Mutating a nanobody against a Clostridium perfringens RepL domain protein

The starting design is a nanobody that sits across helices and strands of its target, a plasmid replication protein RepL domain-containing protein from Clostridium perfringens.

Target sequence: MDKNIKLSREELHVINRNIKSVQMKFRAISVFEFIKCEIIKNNGILKMTIKDINDLYKDKYYKFSYSVMRRIIDELIKLNLIKVIICENKRAFCLGKYN

Starting nanobody: EVQLVESGGGLVQPGGSLRLSCAASGFTFSIYYMSWVRQAPGKGLEWIGRIYDDDYADYNPSLKSLVTISRDNSKNTLYLQMNSLRAEDTATYYCAREPLDVTTSSPGNLDAMDYWGQGTTVTVSS

Modelled complex:
Amino acid sequence: MDKNIKLSREELHVINRNIKSVQMKFRAISVFEFIKCEIIKNNGILKMTIKDINDLYKDKYYKFSYSVMRRIIDELIKLNLIKVIICENKRAFCLGKYN
Amino acid sequence: EVQLVESGGGLVQPGGSLRLSCAASGFTFSIYYMSWVRQAPGKGLEWIGRIYDDDYADYNPSLKSLVTISRDNSKNTLYLQMNSLRAEDTATYYCAREPLDVTTSSPGNLDAMDYWGQGTTVTVSS
């Protein structure tokens, strides 16, 4: 069964309006779809570091450097597409305002 | 009470190595990004690097070949390894805590750091 997670119209609009670089725009869409899928699979709370996310992403999709992945994820946080929360004395991710 | 206490400073000869420690208490160390900063006599503050919660570190490019930052979350301790020390590395070395929402700020923003240690002095002299 195909488990593709698509961004909502609102989520796409936020990315398109606020990220000017075409390259960063496509990176943000791809990485956010991945993270959204992982959050949903983990009942709304993804207990992974950015290093863990990058390691998993590059095994499945594309090998970004750590600093590129961190920049992409920081943009998603800035746009409120995902949020950082504290869970069991560790940083974790959940979906942001547009869900 | 948040406390940061640096140790391991002292006199070292040029070309030598030194490891500094920063003991943290009064907060959940493992979730905070941490930085090392130094101040040479008569100079301003110079950011050395930041370590994230996942042990990745960003460095001041001018110092990257000389330093390594690490952390041991089980001991609430931050470390700075310095190699091939030169006279210009003589300074007081501080550890500093980054606020939790630092993910949107550039590394090396000294004004963003919310708690500082008292410093440990390293003197590089023959």
């Amino acid at each position: 069964m195909d488990k593709n997670i698509k961004l909502s119209r609102e989520e796409l609009h936020v990315i398109n309006r606020n990220i000017k670089s075409v390259q960063m725009k496509f990176r943000a869409i791809s990485v956010f779809e991945f993270i959204k899928c992982e959050i949903i699979k983990n009942n709304g709370i993804l207990k992974m570091t950015i290093k863990d996310i990058n390691d998993l992403y590059k095994d499945k999709y594309y090998k970004f450097s750590y600093s590129v992945m961190r920049r992409i994820i920081d943009e998603l946080i800035k746009l409120n597409l995902i949020k950082v929360i504290i869970c069991e004395n560790k940083r974790a991710f959940c979906l942001g305002k547009y869900n | 009470e948040v406390q940061l206490v640096e140790s391991g400073g002292g006199l070292v000869q040029p070309g030598g190595s030194l490891r500094l420690s920063c003991a943290a208490s009064g907060f959940t160390f493992s979730i905070y990004y941490m930085s090392w900063v130094r101040q040479a006599p008569g100079k301003g503050l110079e950011w050395i690097g930041r370590i994230y919660d996942d042990d990745y570190a960003d460095y001041n490019p001018s110092l990257k070949s000389l330093v390594t930052i690490s952390r041991d979350n089980s001991k609430n301790t931050l470390y700075l390894q310095m190699n091939s020390l030169r006279a210009e590395d003589t300074a007081t070395y501080y550890c500093a805590r980054e606020p939790l929402d630092v993910t949107t700020s550039s590394p090396g923003n000294l004004d963003a750091m919310d708690y500082w240690g008292q410093g440990t002095t390293v003197t590089v002299s023959s």

Residues are numbered sequentially along each chain, without an antibody scheme. Two of the nanobody's binding loops, CDR1 and CDR2, make most of the initial contact. In CDR1, T28, S30 and I31 lie along a patch formed by the target's I86, N89, K90 and R91, while Y33 hydrogen bonds to target R70 and R91. In CDR2, Y52, D53 and Y56 rest against target R70, R91 and Y66 respectively, and D54 tucks in among target T49, K51, Y66 and R70.

All structures and effects on binding here are computed predictions, with nothing measured. Each mutant is made from and compared with the reference, meaning the best design so far.

1. What does D54E+T103P do? Result: It scores far below the starting design, and no reliable pose is predicted. Binder D54 normally forms a salt bridge with target R70 and hydrogen bonds to target Y66 and the K51 backbone. Glutamate keeps the charge but may be too long for that arrangement. The proline in the third loop, CDR3, could also be responsible.

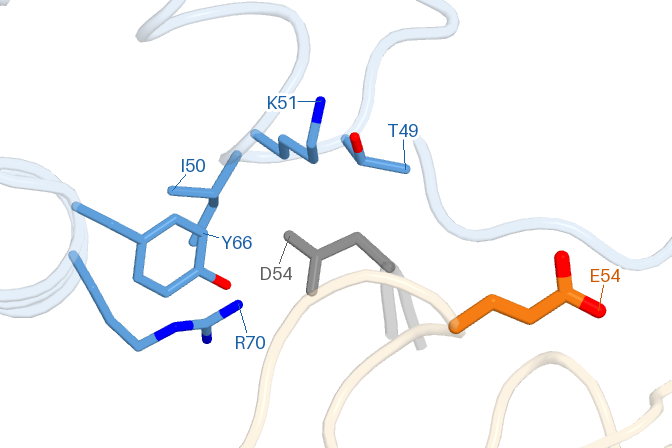
D54E overlaid on the earlier pose, with the old side chain gray, the new one orange, and target T49, I50, K51, Y66 and R70 blue. Here and below, any dashes link polar atoms that lie close in one sampled model; the text follows the consensus of the predictions, so the two can differ.

2. How does Y33H fare in CDR1? Result: It scores about level with the reference and is not kept. The shorter histidine still leans on target R91 but loses tyrosine's hydrogen bonds to target R70 and R91, which suggests those bonds contribute little.

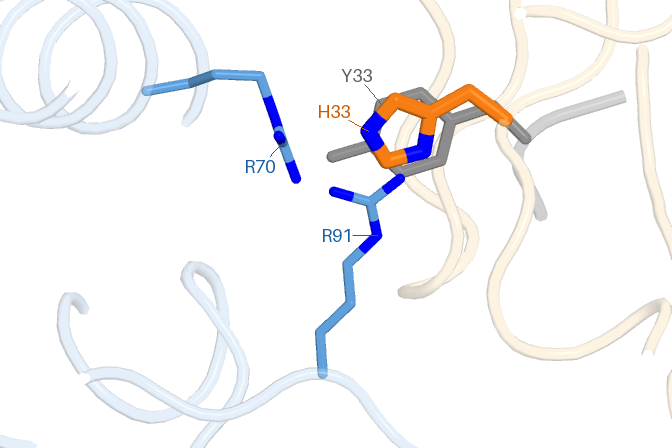
Y33H beside target R70 and R91.

3. What about Y52V+L100E? Result: The pair lands far below the reference. Binder Y52 had rested on target R70, and binder L100 had grazed target R91, but the mutant cannot be placed with confidence. Losing an aromatic face against arginine is a plausible cost, though the new CDR3 charge may matter too.

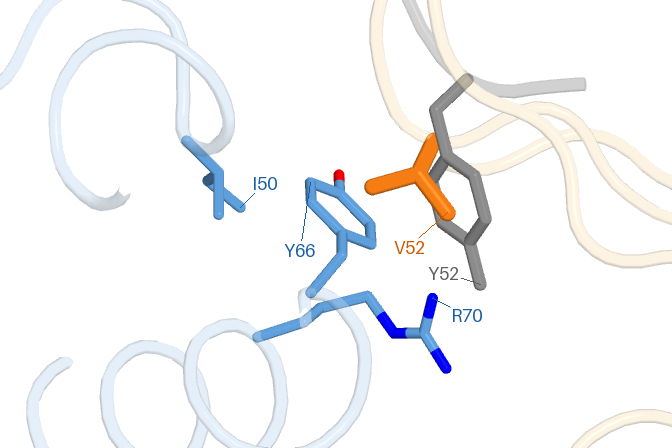
Y52V with target I50, Y66 and R70.

4. How do I31K+Y33S do together? Result: This mutant scores below the reference, with an uncertain pose. Binder I31 had lain against target I86, N89 and K90, so lysine would bring positive charge to an already basic patch. Serine also removes the ring next to target R91, and either change could explain the drop.

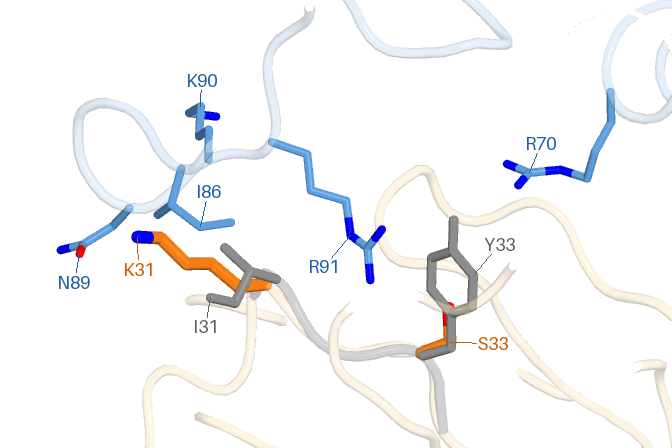
I31K+Y33S overlaid on the earlier pose, with target R70, I86, N89, K90 and R91.

5. What happens with Y52W+D54Q in CDR2? Result: The score falls far below the reference, and no dependable pose emerges. Both original residues contact target R70. Tryptophan adds bulk there while glutamine removes the charge behind the salt bridge, and their effects cannot be separated.

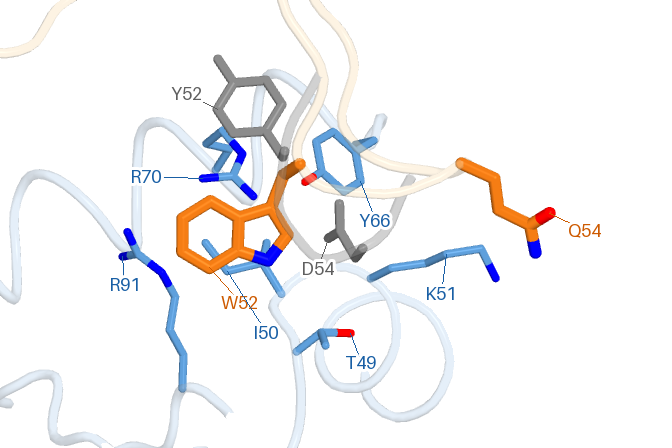
Y52W+D54Q overlaid on the earlier pose, near target K51, Y66, R70 and R91.

6. Where does D54N+T103E land? Result: Far below the reference, again without a trustworthy pose. Asparagine cannot form aspartate's salt bridge to target R70. Binder T103 had brushed target D74, I77 and R91, so a glutamate there might also be repelled by D74.

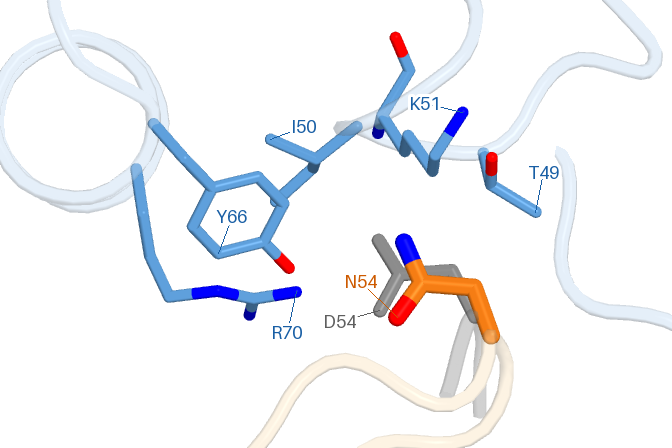
D54N overlaid on the earlier pose, with target T49, I50, K51, Y66 and R70.

7. What does V102W do in CDR3? Result: It scores above the reference and replaces it. Valine made no consistent contact, whereas tryptophan reaches V84 and I86 on a target strand, probably helping by covering these hydrophobic side chains. Binder D53 also gains a salt bridge to target R70 and binder T103 settles against target I77 and K78, while binder I31 leaves target N89.

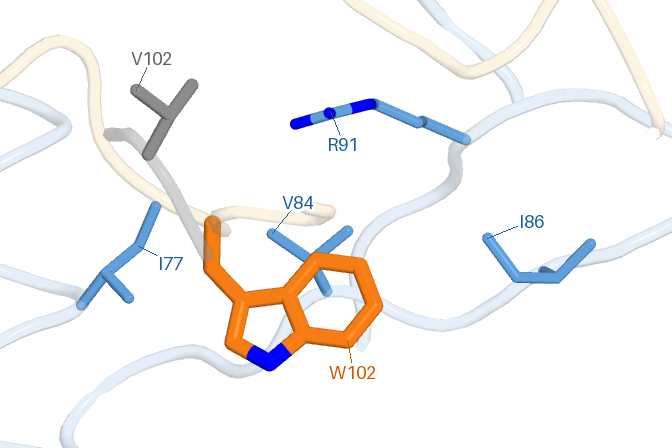
V102W with target I77, V84, I86 and R91, the old binder overlaid on the new pose.

8. What does D54N do by itself? Result: It scores far below the new reference, and its placement is uncertain. Asparagine is nearly the size of aspartate but is neutral and swaps an oxygen acceptor for a donor group. That points to the salt bridge with target R70, and perhaps the hydrogen bonds to target K51 and Y66, as important.

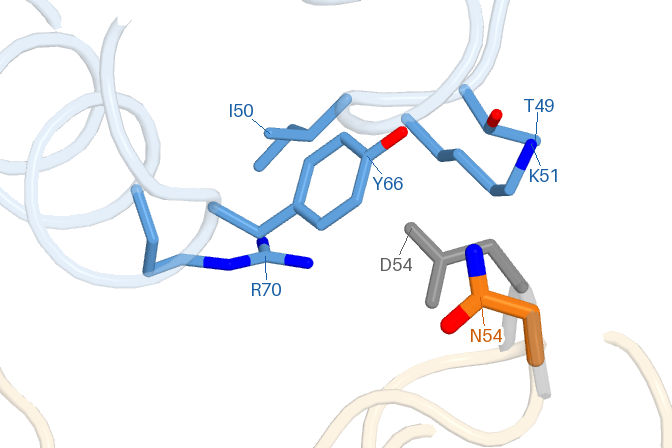
D54N among target T49, I50, K51, Y66 and R70.

9. How does Y33H+T103V compare? Result: The pair scores above the reference, and both mutations carry forward alongside V102W. Binder H33 gives up the hydrogen bonds to target R70 and R91 and only skims them. Binder V103 meets the same helix residues as threonine did, target D74, I77 and K78, and a methyl in place of a hydroxyl may better suit I77 and the carbon chain of K78. Y33H was neutral earlier, which hints at valine as the cause, but T103V is not tested alone.

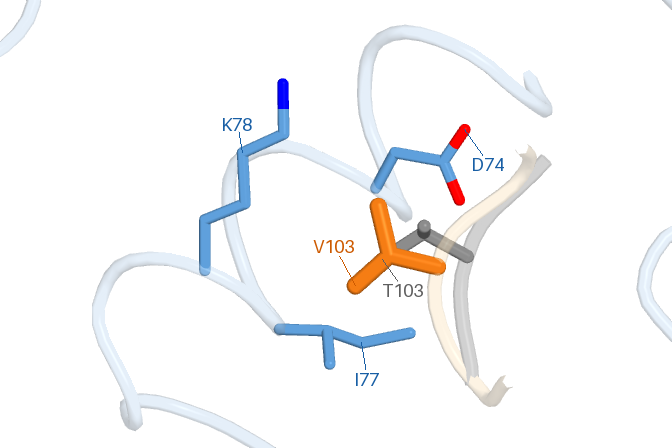
T103V against target D74, I77 and K78.

10. What follows from T104G? Result: A score far below the reference. In the current reference, binder T104 lies against target R70 and hydrogen bonds to both it and target D74, with a backbone bond to D74 as well. Glycine keeps only a glancing touch on D74, and the backbone bond from binder D101 to target R91 goes too. Threonine appears to fasten CDR3 to the helix.

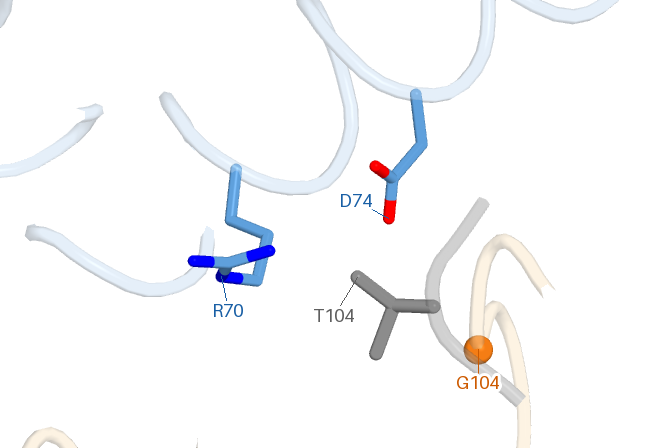
T104G with target R70 and D74.

11. And T104N? Result: This also scores far below the reference. Asparagine can hydrogen bond, yet here it makes no lasting contact with the target. Binder D101 loses its bond to target R91 and binder W102 leaves target I86. Polarity alone seems insufficient without threonine's compact, branched shape.

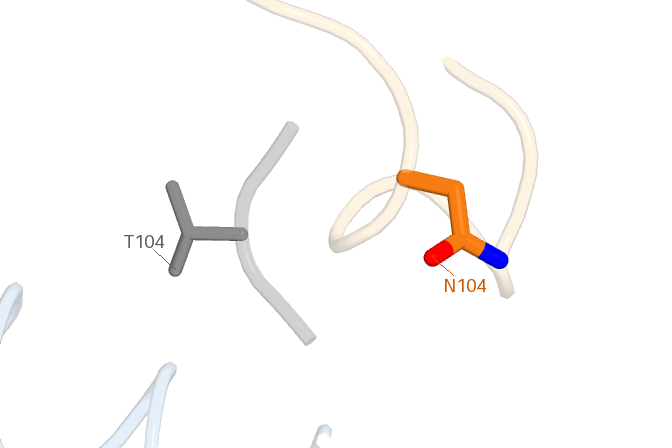
T104N, the old binder overlaid on the new pose, with no target residue close enough to draw.

12. How does V103P fare? Result: It drops far below the reference. Proline still touches target D74 but loses I77 and K78, and the hydrogen bonds from binder T104 to target R70 and binder D101 to target R91 disappear. Its constrained backbone probably bends the loop out of register.

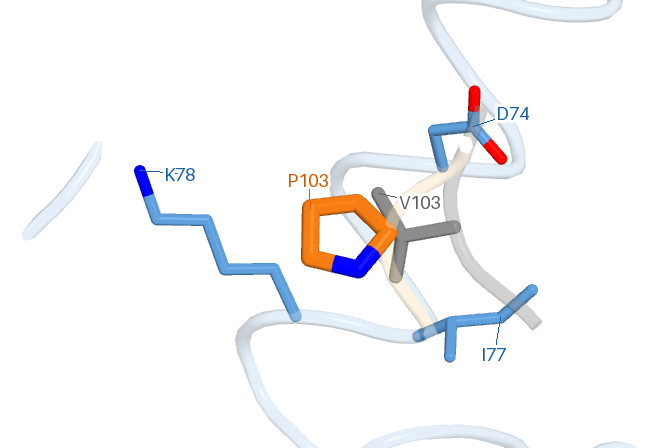
V103P beside target D74, I77 and K78.

13. What about V103Y? Result: It scores below the reference. Tyrosine keeps valine's contacts with target D74, I77 and K78, but binder I31 and W102 no longer press against target R91. The larger ring may fit only by shifting its neighbours.

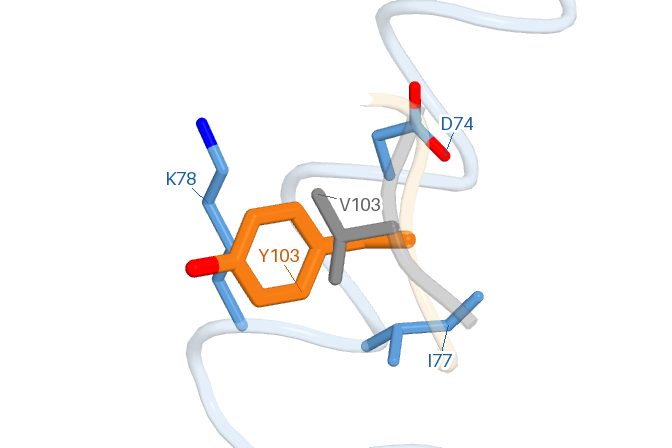
V103Y beside target D74, I77 and K78.

14. What does D54S do? Result: The mutant scores far below the reference and has no convincing pose. Serine can hydrogen bond, but it is shorter than aspartate and offers target R70 no charge. This supports the idea that the site needs a precisely placed carboxylate.

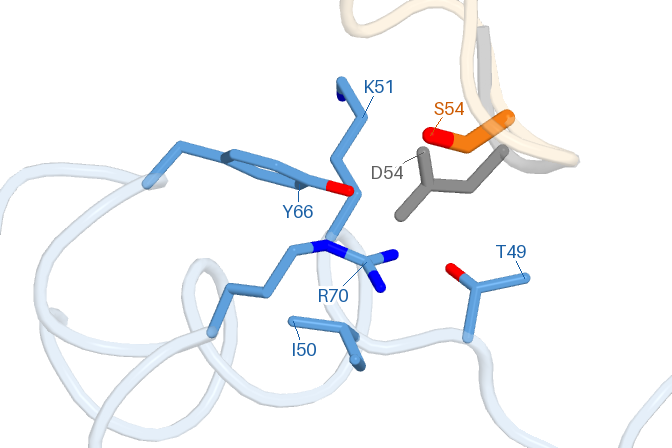
D54S overlaid on the earlier pose, with target T49, I50, K51, Y66 and R70.

15. Where does I31M+D54W come out? Result: Far below the reference, with no reliable placement. Tryptophan puts a large neutral ring where aspartate had bonded to target K51, Y66 and R70. That is the likelier problem, although methionine may also disturb the fit against target I86, K90 and R91.

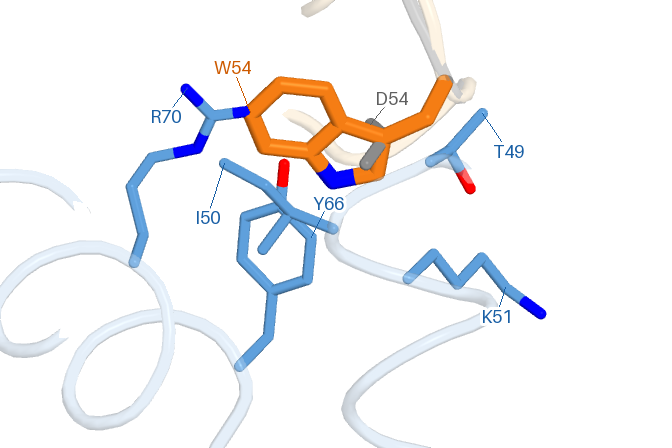
D54W overlaid on the earlier pose, with target T49, I50, K51, Y66 and R70.

16. What happens with D101I+T104G? Result: It scores far below the reference. Binder I101 only grazes target V84, and the backbone bond to target R91 passes to binder L100. Binder G104 loses hold of target R70 and D74, and binder W102 comes off target V84 and I86. T104G alone already causes a large drop, so isoleucine's share is unclear.

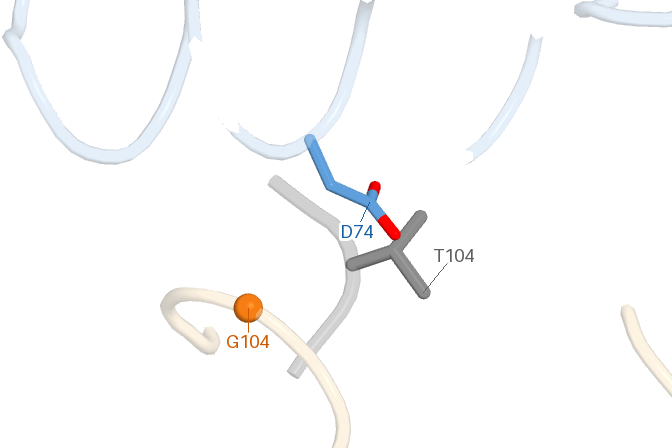
T104G near target D74, the old binder overlaid on the new pose.

17. How does P99K fare in CDR3? Result: It scores above the reference and is carried forward. Neither proline nor lysine touches the target consistently, so the contacts do not explain the gain. Removing proline might let the loop settle more comfortably.

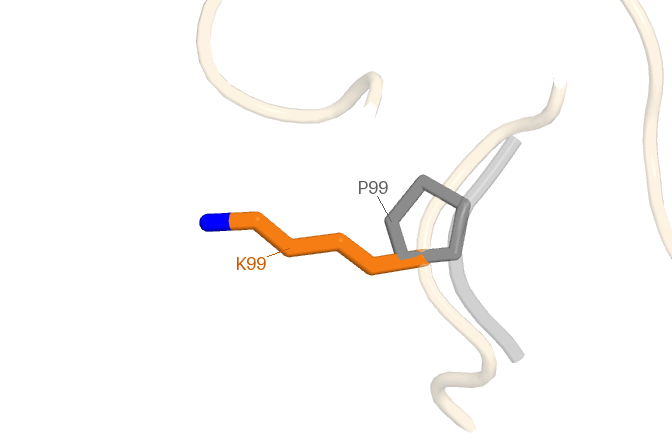
P99K, with no target residue close enough to draw.

18. What about D101L+T104L? Result: The pair falls far below the reference. Binder L101 and L100 now lie on target V84 and I86, while binder W102 loses both, along with target R91. The hydrogen bonds from binder positions 101 and 104 vanish, and L104 merely brushes target D74 and K78. The new hydrophobic contacts apparently cannot replace the old arrangement.

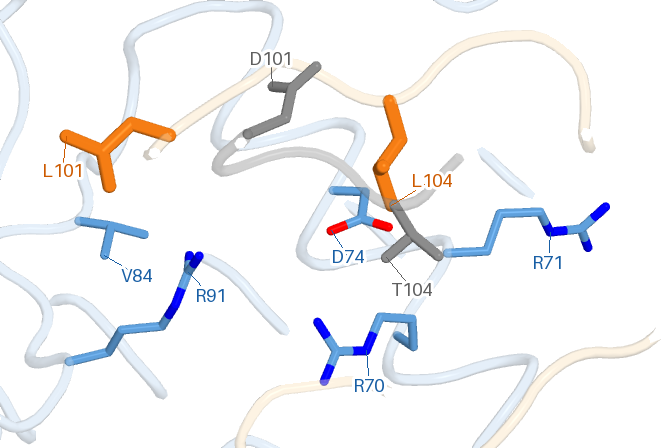
D101L+T104L with target R70, R71, D74, V84 and R91.

19. What does A112G do in CDR3? Result: It scores far below the reference. Neither residue has a stable target contact, yet binder D101 loses its bond to target R91 and binder W102 slips off target V84 and I86. Alanine may support the loop's shape in a way that flexible glycine cannot.

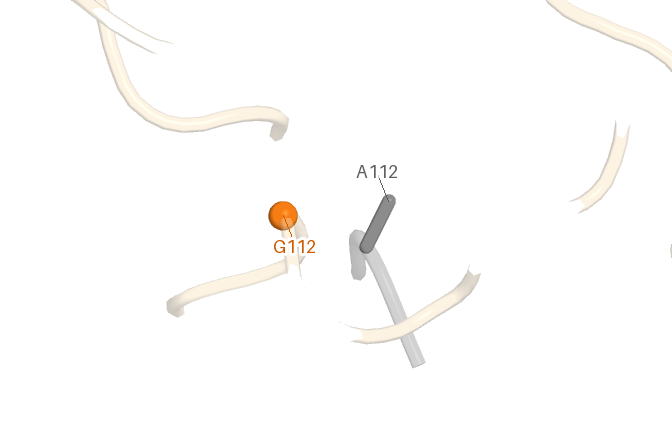
A112G, with no target residue close enough to draw.

The best design overall is mutant 17, which carries Y33H+P99K+V102W+T103V. It scores far above the starting design, and its interface is predicted with confidence.

Final nanobody: EVQLVESGGGLVQPGGSLRLSCAASGFTFSIYHMSWVRQAPGKGLEWIGRIYDDDYADYNPSLKSLVTISRDNSKNTLYLQMNSLRAEDTATYYCAREKLDWVTSSPGNLDAMDYWGQGTTVTVSS

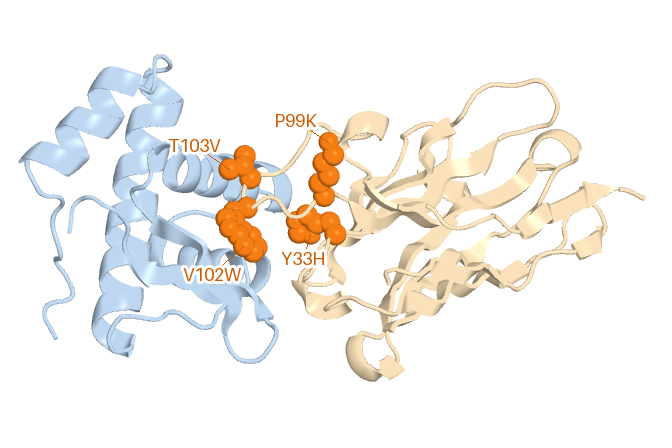
The final complex, with the target pale blue, the binder pale orange and the side chains that differ from the start as orange spheres.

For this target, the predictions favor a binder that engages target R70 and R91 with polar groups and covers the hydrophobic residues nearby. In CDR2, that means aspartate at 54, bonded to target K51, Y66 and R70. Beside it, the final binder keeps D53 paired with both arginines and Y52 and Y56 against target Y66. In CDR1, I31 lies along the target's strands, while position 33 accepts tyrosine or histidine.

In CDR3, the predictions favor a large aromatic at 102 over target V84 and I86, a small branched residue at 103 against target I77 and K78, and threonine at 104 to bond with target R70 and D74. Lysine is preferred to proline at binder position 99, for reasons the contacts leave open. The changes to avoid in the binder are replacing D54 or T104, putting proline or tyrosine at 103, and putting glycine at 112, where even a residue outside the interface appears to support predicted binding.